User: The target is a biotin/lipoyl-containing protein from Pseudonocardia.

Target sequence: MAELVVPRLGVSVTTVTIVEWLAEDGASVLAGDPVLTVATDKTEVEIEAVADGVLRHGAEPESDHPVGAVIGAID

Starting nanobody, numbered sequentially along the chain: QVQLVESGGGSVQAGGSLRLSCAASGYISSTYILGWFRQAPGKEREGVAALVESLGVKYYADSVKGRFTVSLDNAKNTVYLQMNSLKPEDTALYYCAAGPFTSDDFDKPENYDYWGQGTQVTVSA

Advisor: Every structure and change in binding discussed here is a computational model's prediction about the interface, not a measurement.

User: What does D104→L do? In the nanobody's CDR3, D104 hydrogen-bonds to the target's T40 and L9 backbone, touches K42 and T43, and lies near the like-charged D41.

Advisor: It is expected to reduce affinity sharply. Leucine touches the target's L9, V13, T40 and T43, but both hydrogen bonds disappear, and the binder's Y59 and D105 lose contacts. Nonpolar contact seems a poor substitute for polar bonding here. The starting design remains the running best.

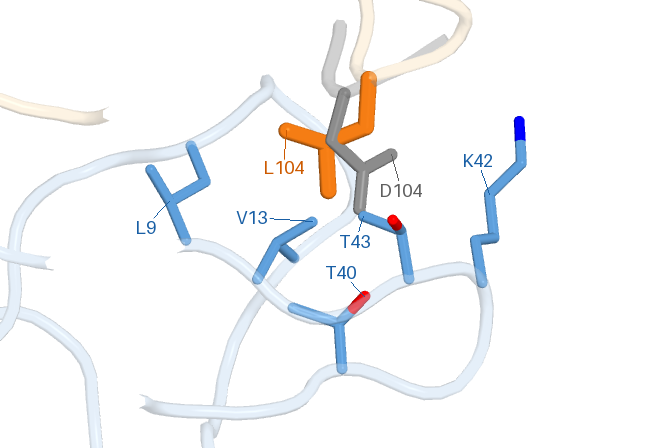
D104→L beside the target's L9, V13, T40, K42 and T43, with the old side chain gray, the new one orange and target residues blue. Each close-up shows one of several predicted models, with close polar atoms joined by dashes; the text counts only contacts that most of the models share.

User: And T102→A? This CDR3 threonine only grazes the target's G10 and V11.

Advisor: Predicted binding is essentially unchanged, so threonine stays. Alanine forms a backbone hydrogen bond with the target's V11, with no evident benefit. The threonine side chain probably contributes little.

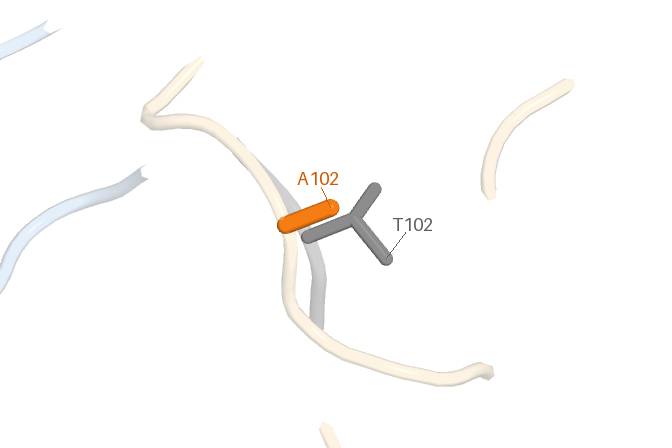
T102→A, with no target residue close enough to be drawn.

User: Next door, F101 rests against the target's L9. What about F101→Y?

Advisor: The variant is expected to leave affinity about where it is and is not kept. Tyrosine keeps the L9 contact, and its added hydroxyl apparently finds no useful partner.

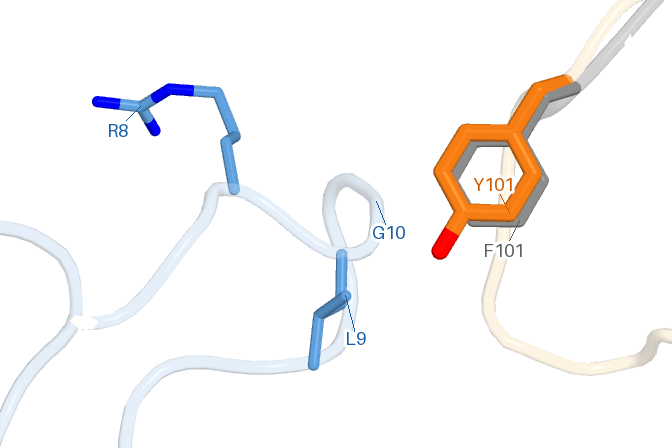
F101→Y near the target's R8, L9 and G10.

User: D105, also in CDR3, lies against the target's K42 and forms a salt bridge with it. How does D105→W fare?

Advisor: Tryptophan is predicted to diminish binding. It still touches K42, but a neutral ring cannot form the salt bridge, which is the likely cost. D105 stays.

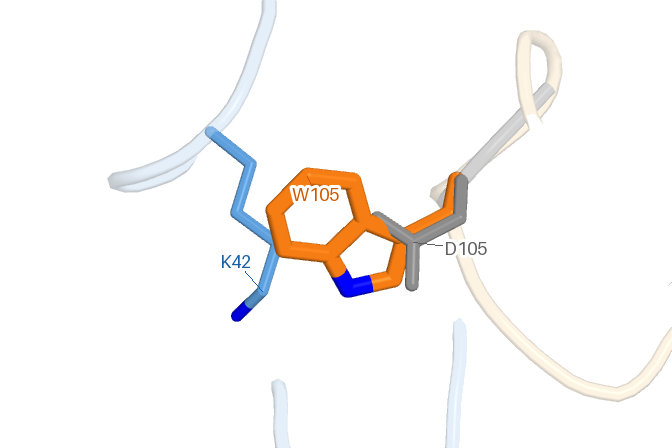
D105→W beside the target's K42.

User: Does D105→Y behave differently at that same contact with the target's K42?

Advisor: It too is expected to reduce affinity. Tyrosine touches K42 without a salt bridge, and the binder's D104 trades its hydrogen bonds with the target's L9 and T40 for ones to the V11 and S12 backbone. Both aromatic variants remove the charge pair, which suggests that it matters. The starting design is still the running best.

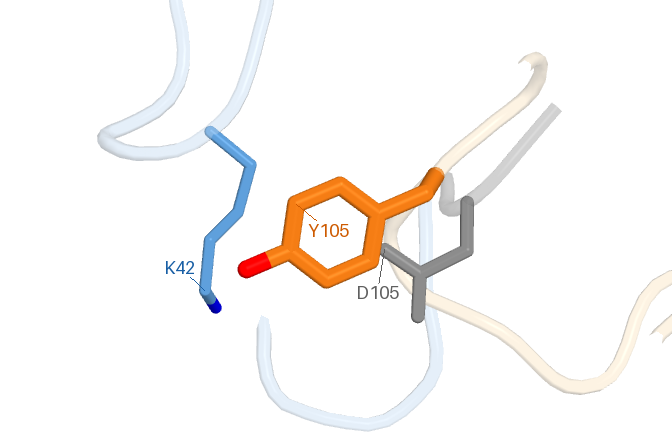
D105→Y beside the target's K42.

User: Back at F101, the CDR3 ring against the target's L9, what does F101→L do?

Advisor: This replacement is predicted to boost binding, and the variant becomes the running best. Leucine keeps the L9 contact while the surrounding interface shifts. The binder's V57 gains contact with the target's P7, Y60 with E46 and D104 with L9, while Y59 eases away from T43 and V45, and D104 from T43. A smaller nonpolar side chain may let the loops settle better than either aromatic ring does.

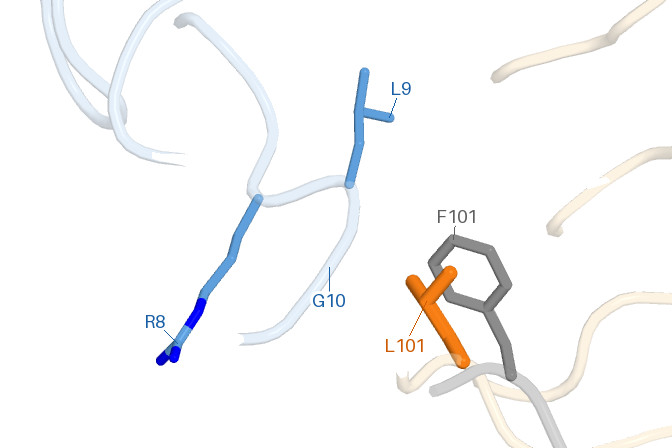
F101→L near the target's R8, L9 and G10.

User: With L101 in place, what about L55→W? In CDR2, L55 sits against the target's P7.

Advisor: A large reduction in affinity is expected, so leucine stays. The variant yields no reliable bound arrangement from which to read new contacts. Tryptophan may be too bulky for this spot, though that is only a guess.

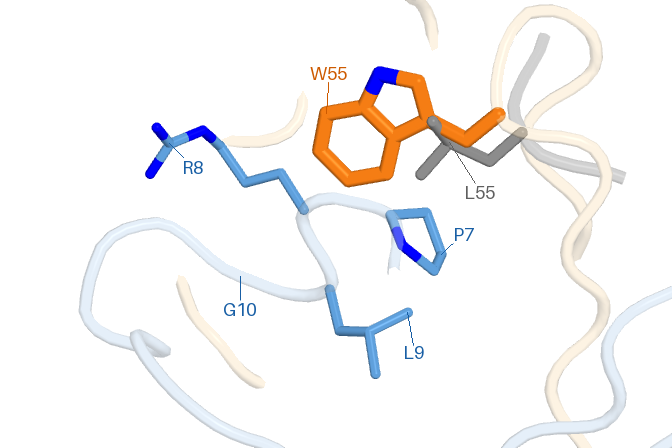
L55→W near the target's P7, R8, L9 and G10.

User: K58 in CDR2 makes a backbone hydrogen bond with the target's E46, and lies along E48 in a salt bridge. What follows from K58→T?

Advisor: The replacement is predicted to diminish binding greatly and is dropped. How this variant would sit on the target is uncertain. Threonine could in principle keep the backbone bond, but it lacks lysine's reach and charge, so losing the pairing with E48 is a plausible cause.

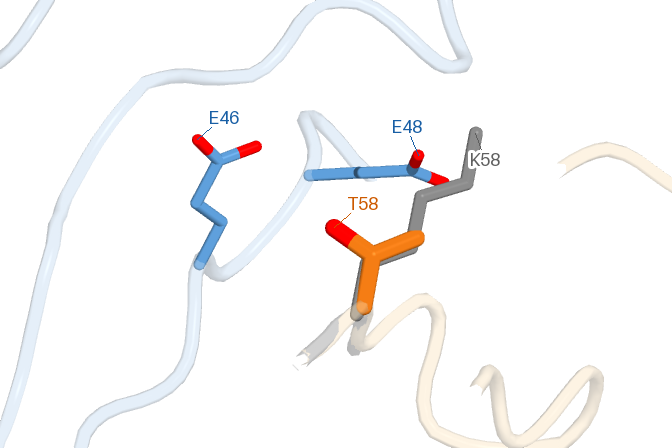
K58→T, laid onto the earlier design's pose, with the target's E46 and E48.

User: How does D104→L fare now that the binder carries L101? Here D104 touches the target's L9, V13 and K42, and hydrogen-bonds to T40 and the L9 backbone.

Advisor: Again it is expected to reduce affinity sharply, and D104 stays. Leucine touches the target's L9, V13, T40 and T43 without either hydrogen bond, and the binder's V57 loses P7. Seeing this in both backgrounds supports the idea that the site needs a polar group.

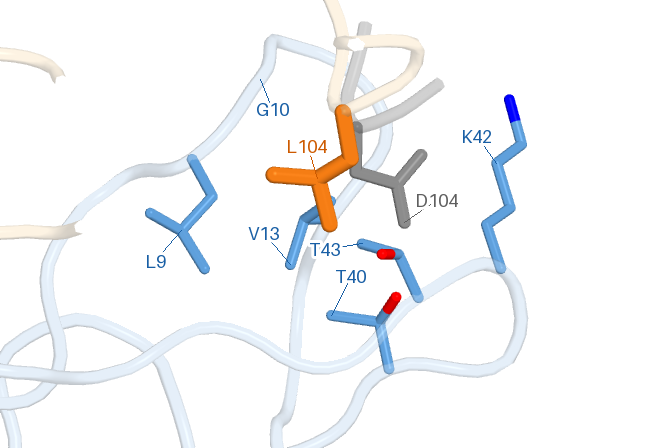
D104→L among the target's L9, G10, V13, T40, K42 and T43.

User: In the running best, T102 has a backbone hydrogen bond with the target's V11. What does T102→N change?

Advisor: No appreciable change in affinity is predicted, and threonine is retained. Asparagine makes the same bond. As with alanine, the contact runs through the backbone, which probably explains the tolerance.

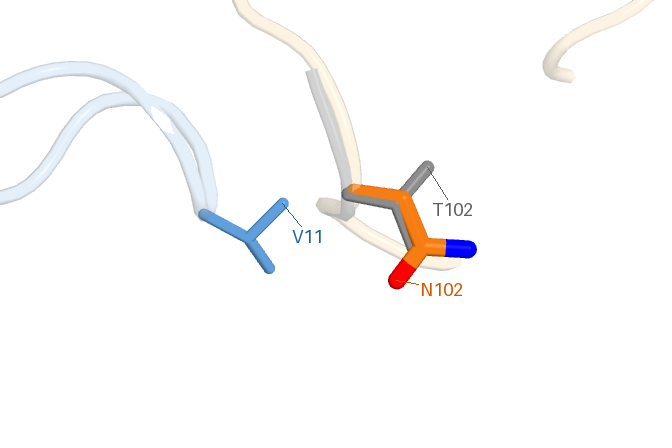
T102→N beside the target's V11.

User: What about D104→Y, replacing the aspartate that hydrogen-bonds to the target's T40 and L9 backbone?

Advisor: Tyrosine is predicted to diminish binding severely and is not adopted. It touches the target's L9, V13, K42 and T43 and hydrogen-bonds to D41, but both original bonds go, as does the one between the binder's T102 and the target's V11. Being polar is apparently not enough, and the ring may displace the loop.

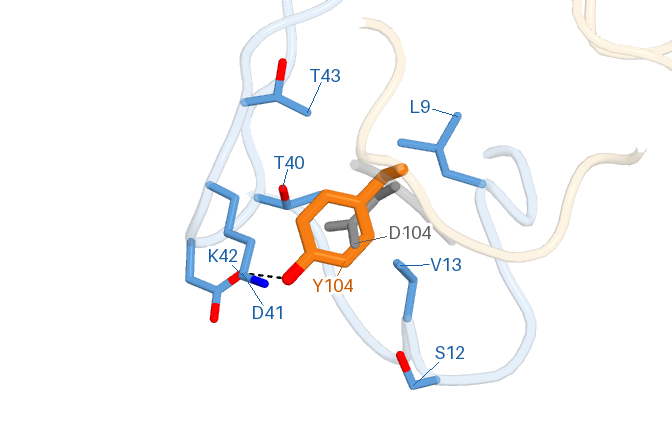
D104→Y among the target's L9, S12, V13, T40, D41, K42 and T43.

User: V57 in CDR2 nestles against the target's P7, L9 and V45. What happens with V57→K?

Advisor: Expect a steep reduction in predicted affinity, which leaves valine in place. No trustworthy model of the complex emerges, so the explanation is tentative: a long, charged side chain probably suits this snug nonpolar patch poorly.

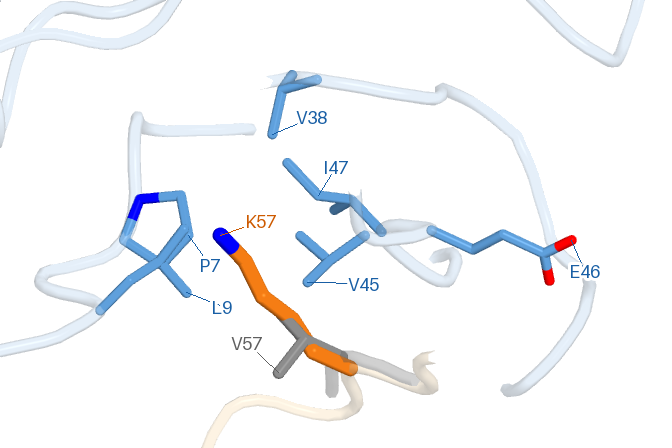
V57→K, laid onto the earlier design's pose, with the target's P7, L9, V38, V45, E46 and I47.

User: And D104→E? The aspartate still touches the target's L9, V13 and K42, with hydrogen bonds to T40 and the L9 backbone.

Advisor: Affinity is expected to hold roughly steady, so the running best keeps D104. Glutamate preserves the hydrogen bond to the target's T40 and touches L9, V13, K42 and T43, although the backbone bond with L9 is gone. That suggests a carboxylate able to reach T40 matters more than the backbone bond.

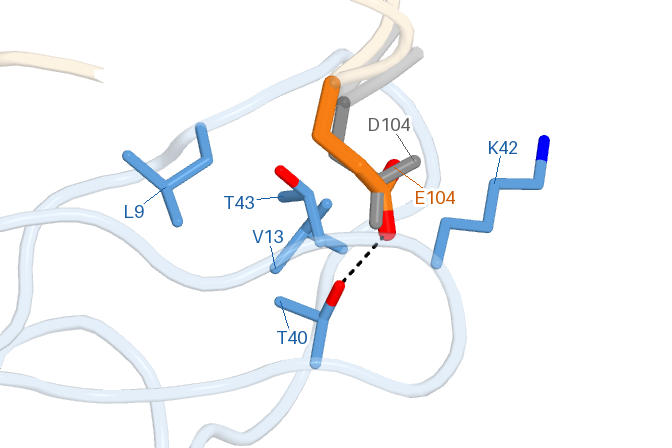
D104→E among the target's L9, V13, T40, K42 and T43.

User: G56 in CDR2 forms a backbone hydrogen bond with the target's E48. What does G56→S do?

Advisor: Serine is expected to enhance affinity, making this variant the running best. The backbone bond remains, and the binder's neighboring V57 now also touches the target's I47. Serine is less flexible than glycine and may steady CDR2 against the target's strand.

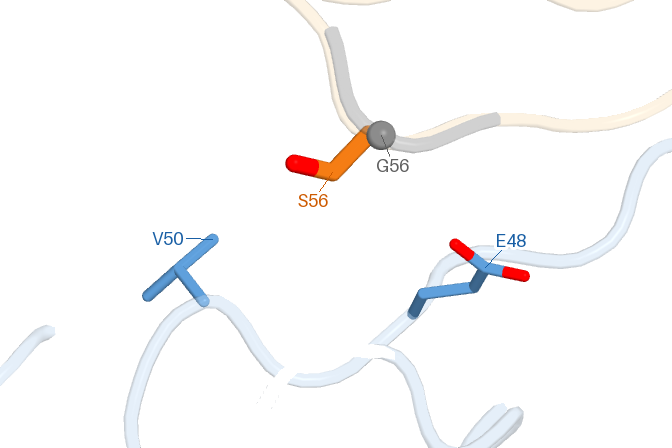
G56→S near the target's E48 and V50.

User: On that background, what about G99→A? This CDR3 glycine has no consistent contact with the target.

Advisor: The variant is predicted to boost binding and takes over as the running best. Alanine has no consistent target contact either, but the binder's F106 now meets the target's L9. The effect is presumably indirect, with the added methyl group favoring a CDR3 shape that brings F106 into place.

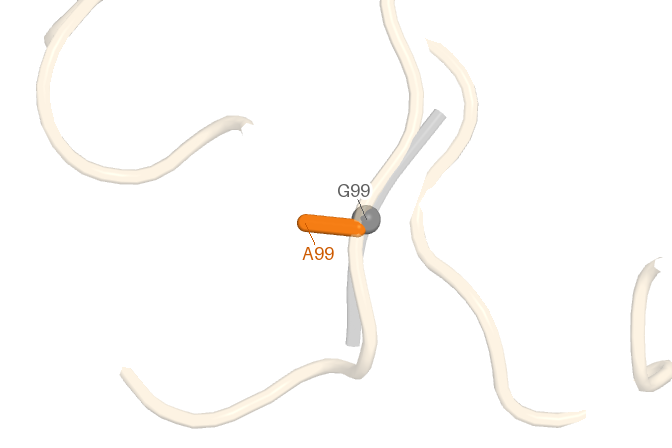
G99→A, with no target residue close enough to be drawn.

User: With S56, A99 and L101 present, D104 touches the target's L9, V13 and K42, hydrogen-bonds to T40 and lies near D41. How does D104→Q fare?

Advisor: It is expected to reduce affinity, so aspartate stays. Glutamine keeps those contacts and the T40 bond, but the binder's V57, D105 and F106 lose contact with the target's I47, K42 and L9, respectively. Since the similarly sized glutamate is tolerated, the negative charge seems useful despite the nearby D41, perhaps because K42 is also close.

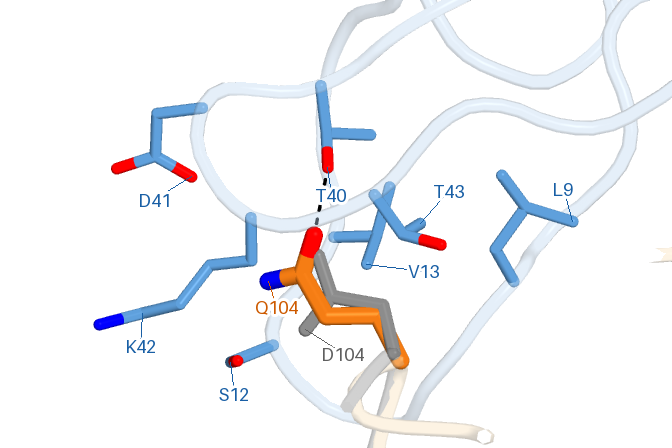
D104→Q among the target's L9, S12, V13, T40, D41, K42 and T43.

User: And D104→V, in place of the same aspartate with its bond to the target's T40?

Advisor: Valine is predicted to diminish binding greatly and is set aside. It touches the target's L9, V13, K42 and T43 but offers T40 no hydrogen bond. The binder's T102 also loses its bond to V11, and F106 moves from L9 to T43. Like leucine and tyrosine, valine lacks both the charge and the T40 bond, which may explain why they all fare worse than glutamine.

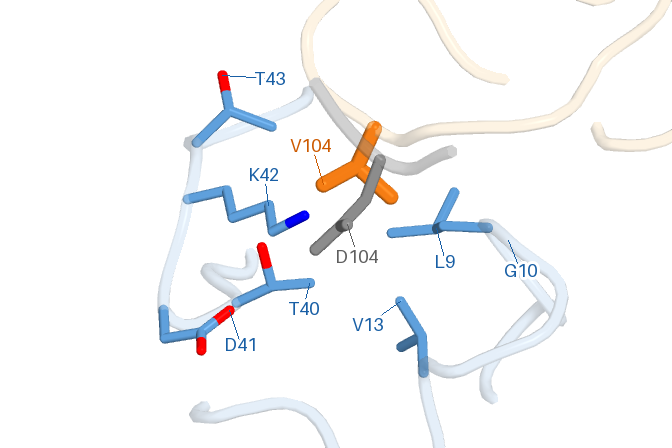
D104→V among the target's L9, G10, V13, T40, D41, K42 and T43.

User: Y59 in CDR2 now only brushes the target's T43, E44 and V45. What does Y59→K do?

Advisor: Predicted binding hardly moves, and tyrosine is retained. Lysine adds a hydrogen bond to the target's T43, while the binder's F106 loses its L9 contact. The gain and loss may offset each other.

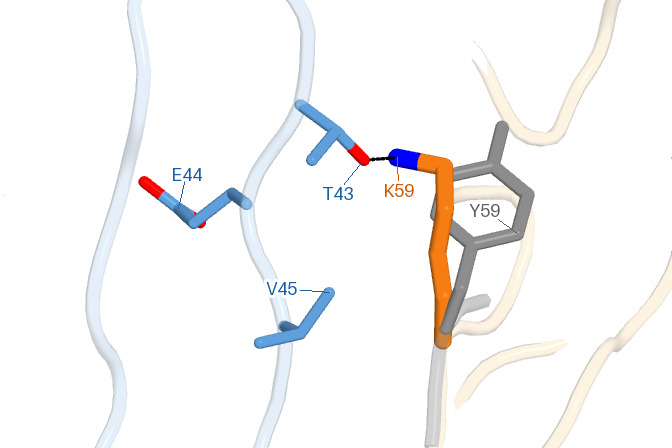
Y59→K near the target's T43, E44 and V45.

User: V57 now touches the target's P7, L9, V45 and I47. What about V57→L?

Advisor: This replacement is expected to reduce affinity, so valine stays. Leucine keeps the target's L9 and V45 but loses P7 and I47, while the binder's F106 gains contact with T43. Taken with the lysine variant, this suggests the patch prefers a compact side chain as well as a nonpolar one.

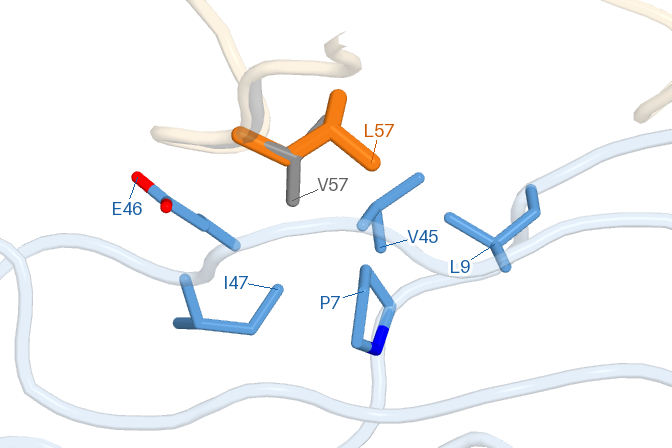
V57→L among the target's P7, L9, V45, E46 and I47.

User: Which design comes out best overall, and what does this target want from a binder?

Advisor: The best carries G56→S/G99→A/F101→L. It is predicted to boost binding greatly over the starting design, and its modelled interface is a confident one.

Final sequence: QVQLVESGGGSVQAGGSLRLSCAASGYISSTYILGWFRQAPGKEREGVAALVESLSVKYYADSVKGRFTVSLDNAKNTVYLQMNSLKPEDTALYYCAAAPLTSDDFDKPENYDYWGQGTQVTVSA

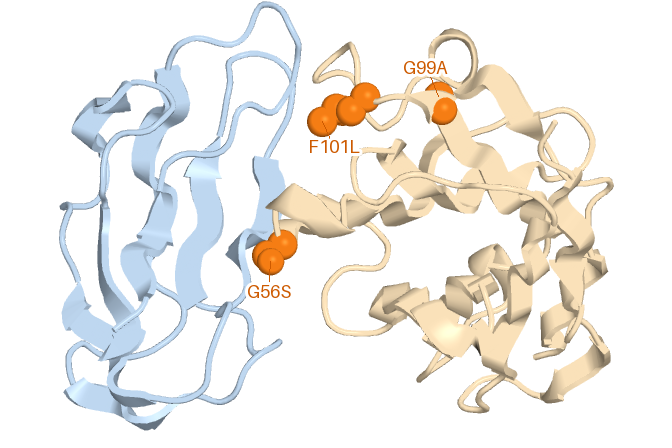
The whole final complex, with the target pale blue, the binder pale orange and the side chains that differ from the start as orange spheres.

The predictions favor a CDR2 that runs along the target's E44 to E48 strand, with backbone hydrogen bonds from the binder's S56 to E48 and from K58 to E46. Positive side chains complement this acidic strand: K58 pairs with the target's E48, and the framework's K65, which no variant tests, pairs with E44.

Around the target's P7, L9, V45 and I47, they favor well-fitted nonpolar side chains: valine at binder position 57, leucine at 55 and leucine over an aromatic ring at 101, with F106 joining in. Serine at 56 and alanine at 99 are preferred to glycine, possibly because they steady the loops.

Facing the target's T40 and K42, the predictions favor acidic residues: aspartate or glutamate at binder position 104 to hydrogen-bond with T40, and aspartate at 105 for the salt bridge with K42. Positions 59 and 102 tolerate the replacements tried. The changes to avoid are extra bulk at 55, a longer or charged side chain at 57, and loss of the charge at 58, 104 or 105, even when the new residue offers more nonpolar contact.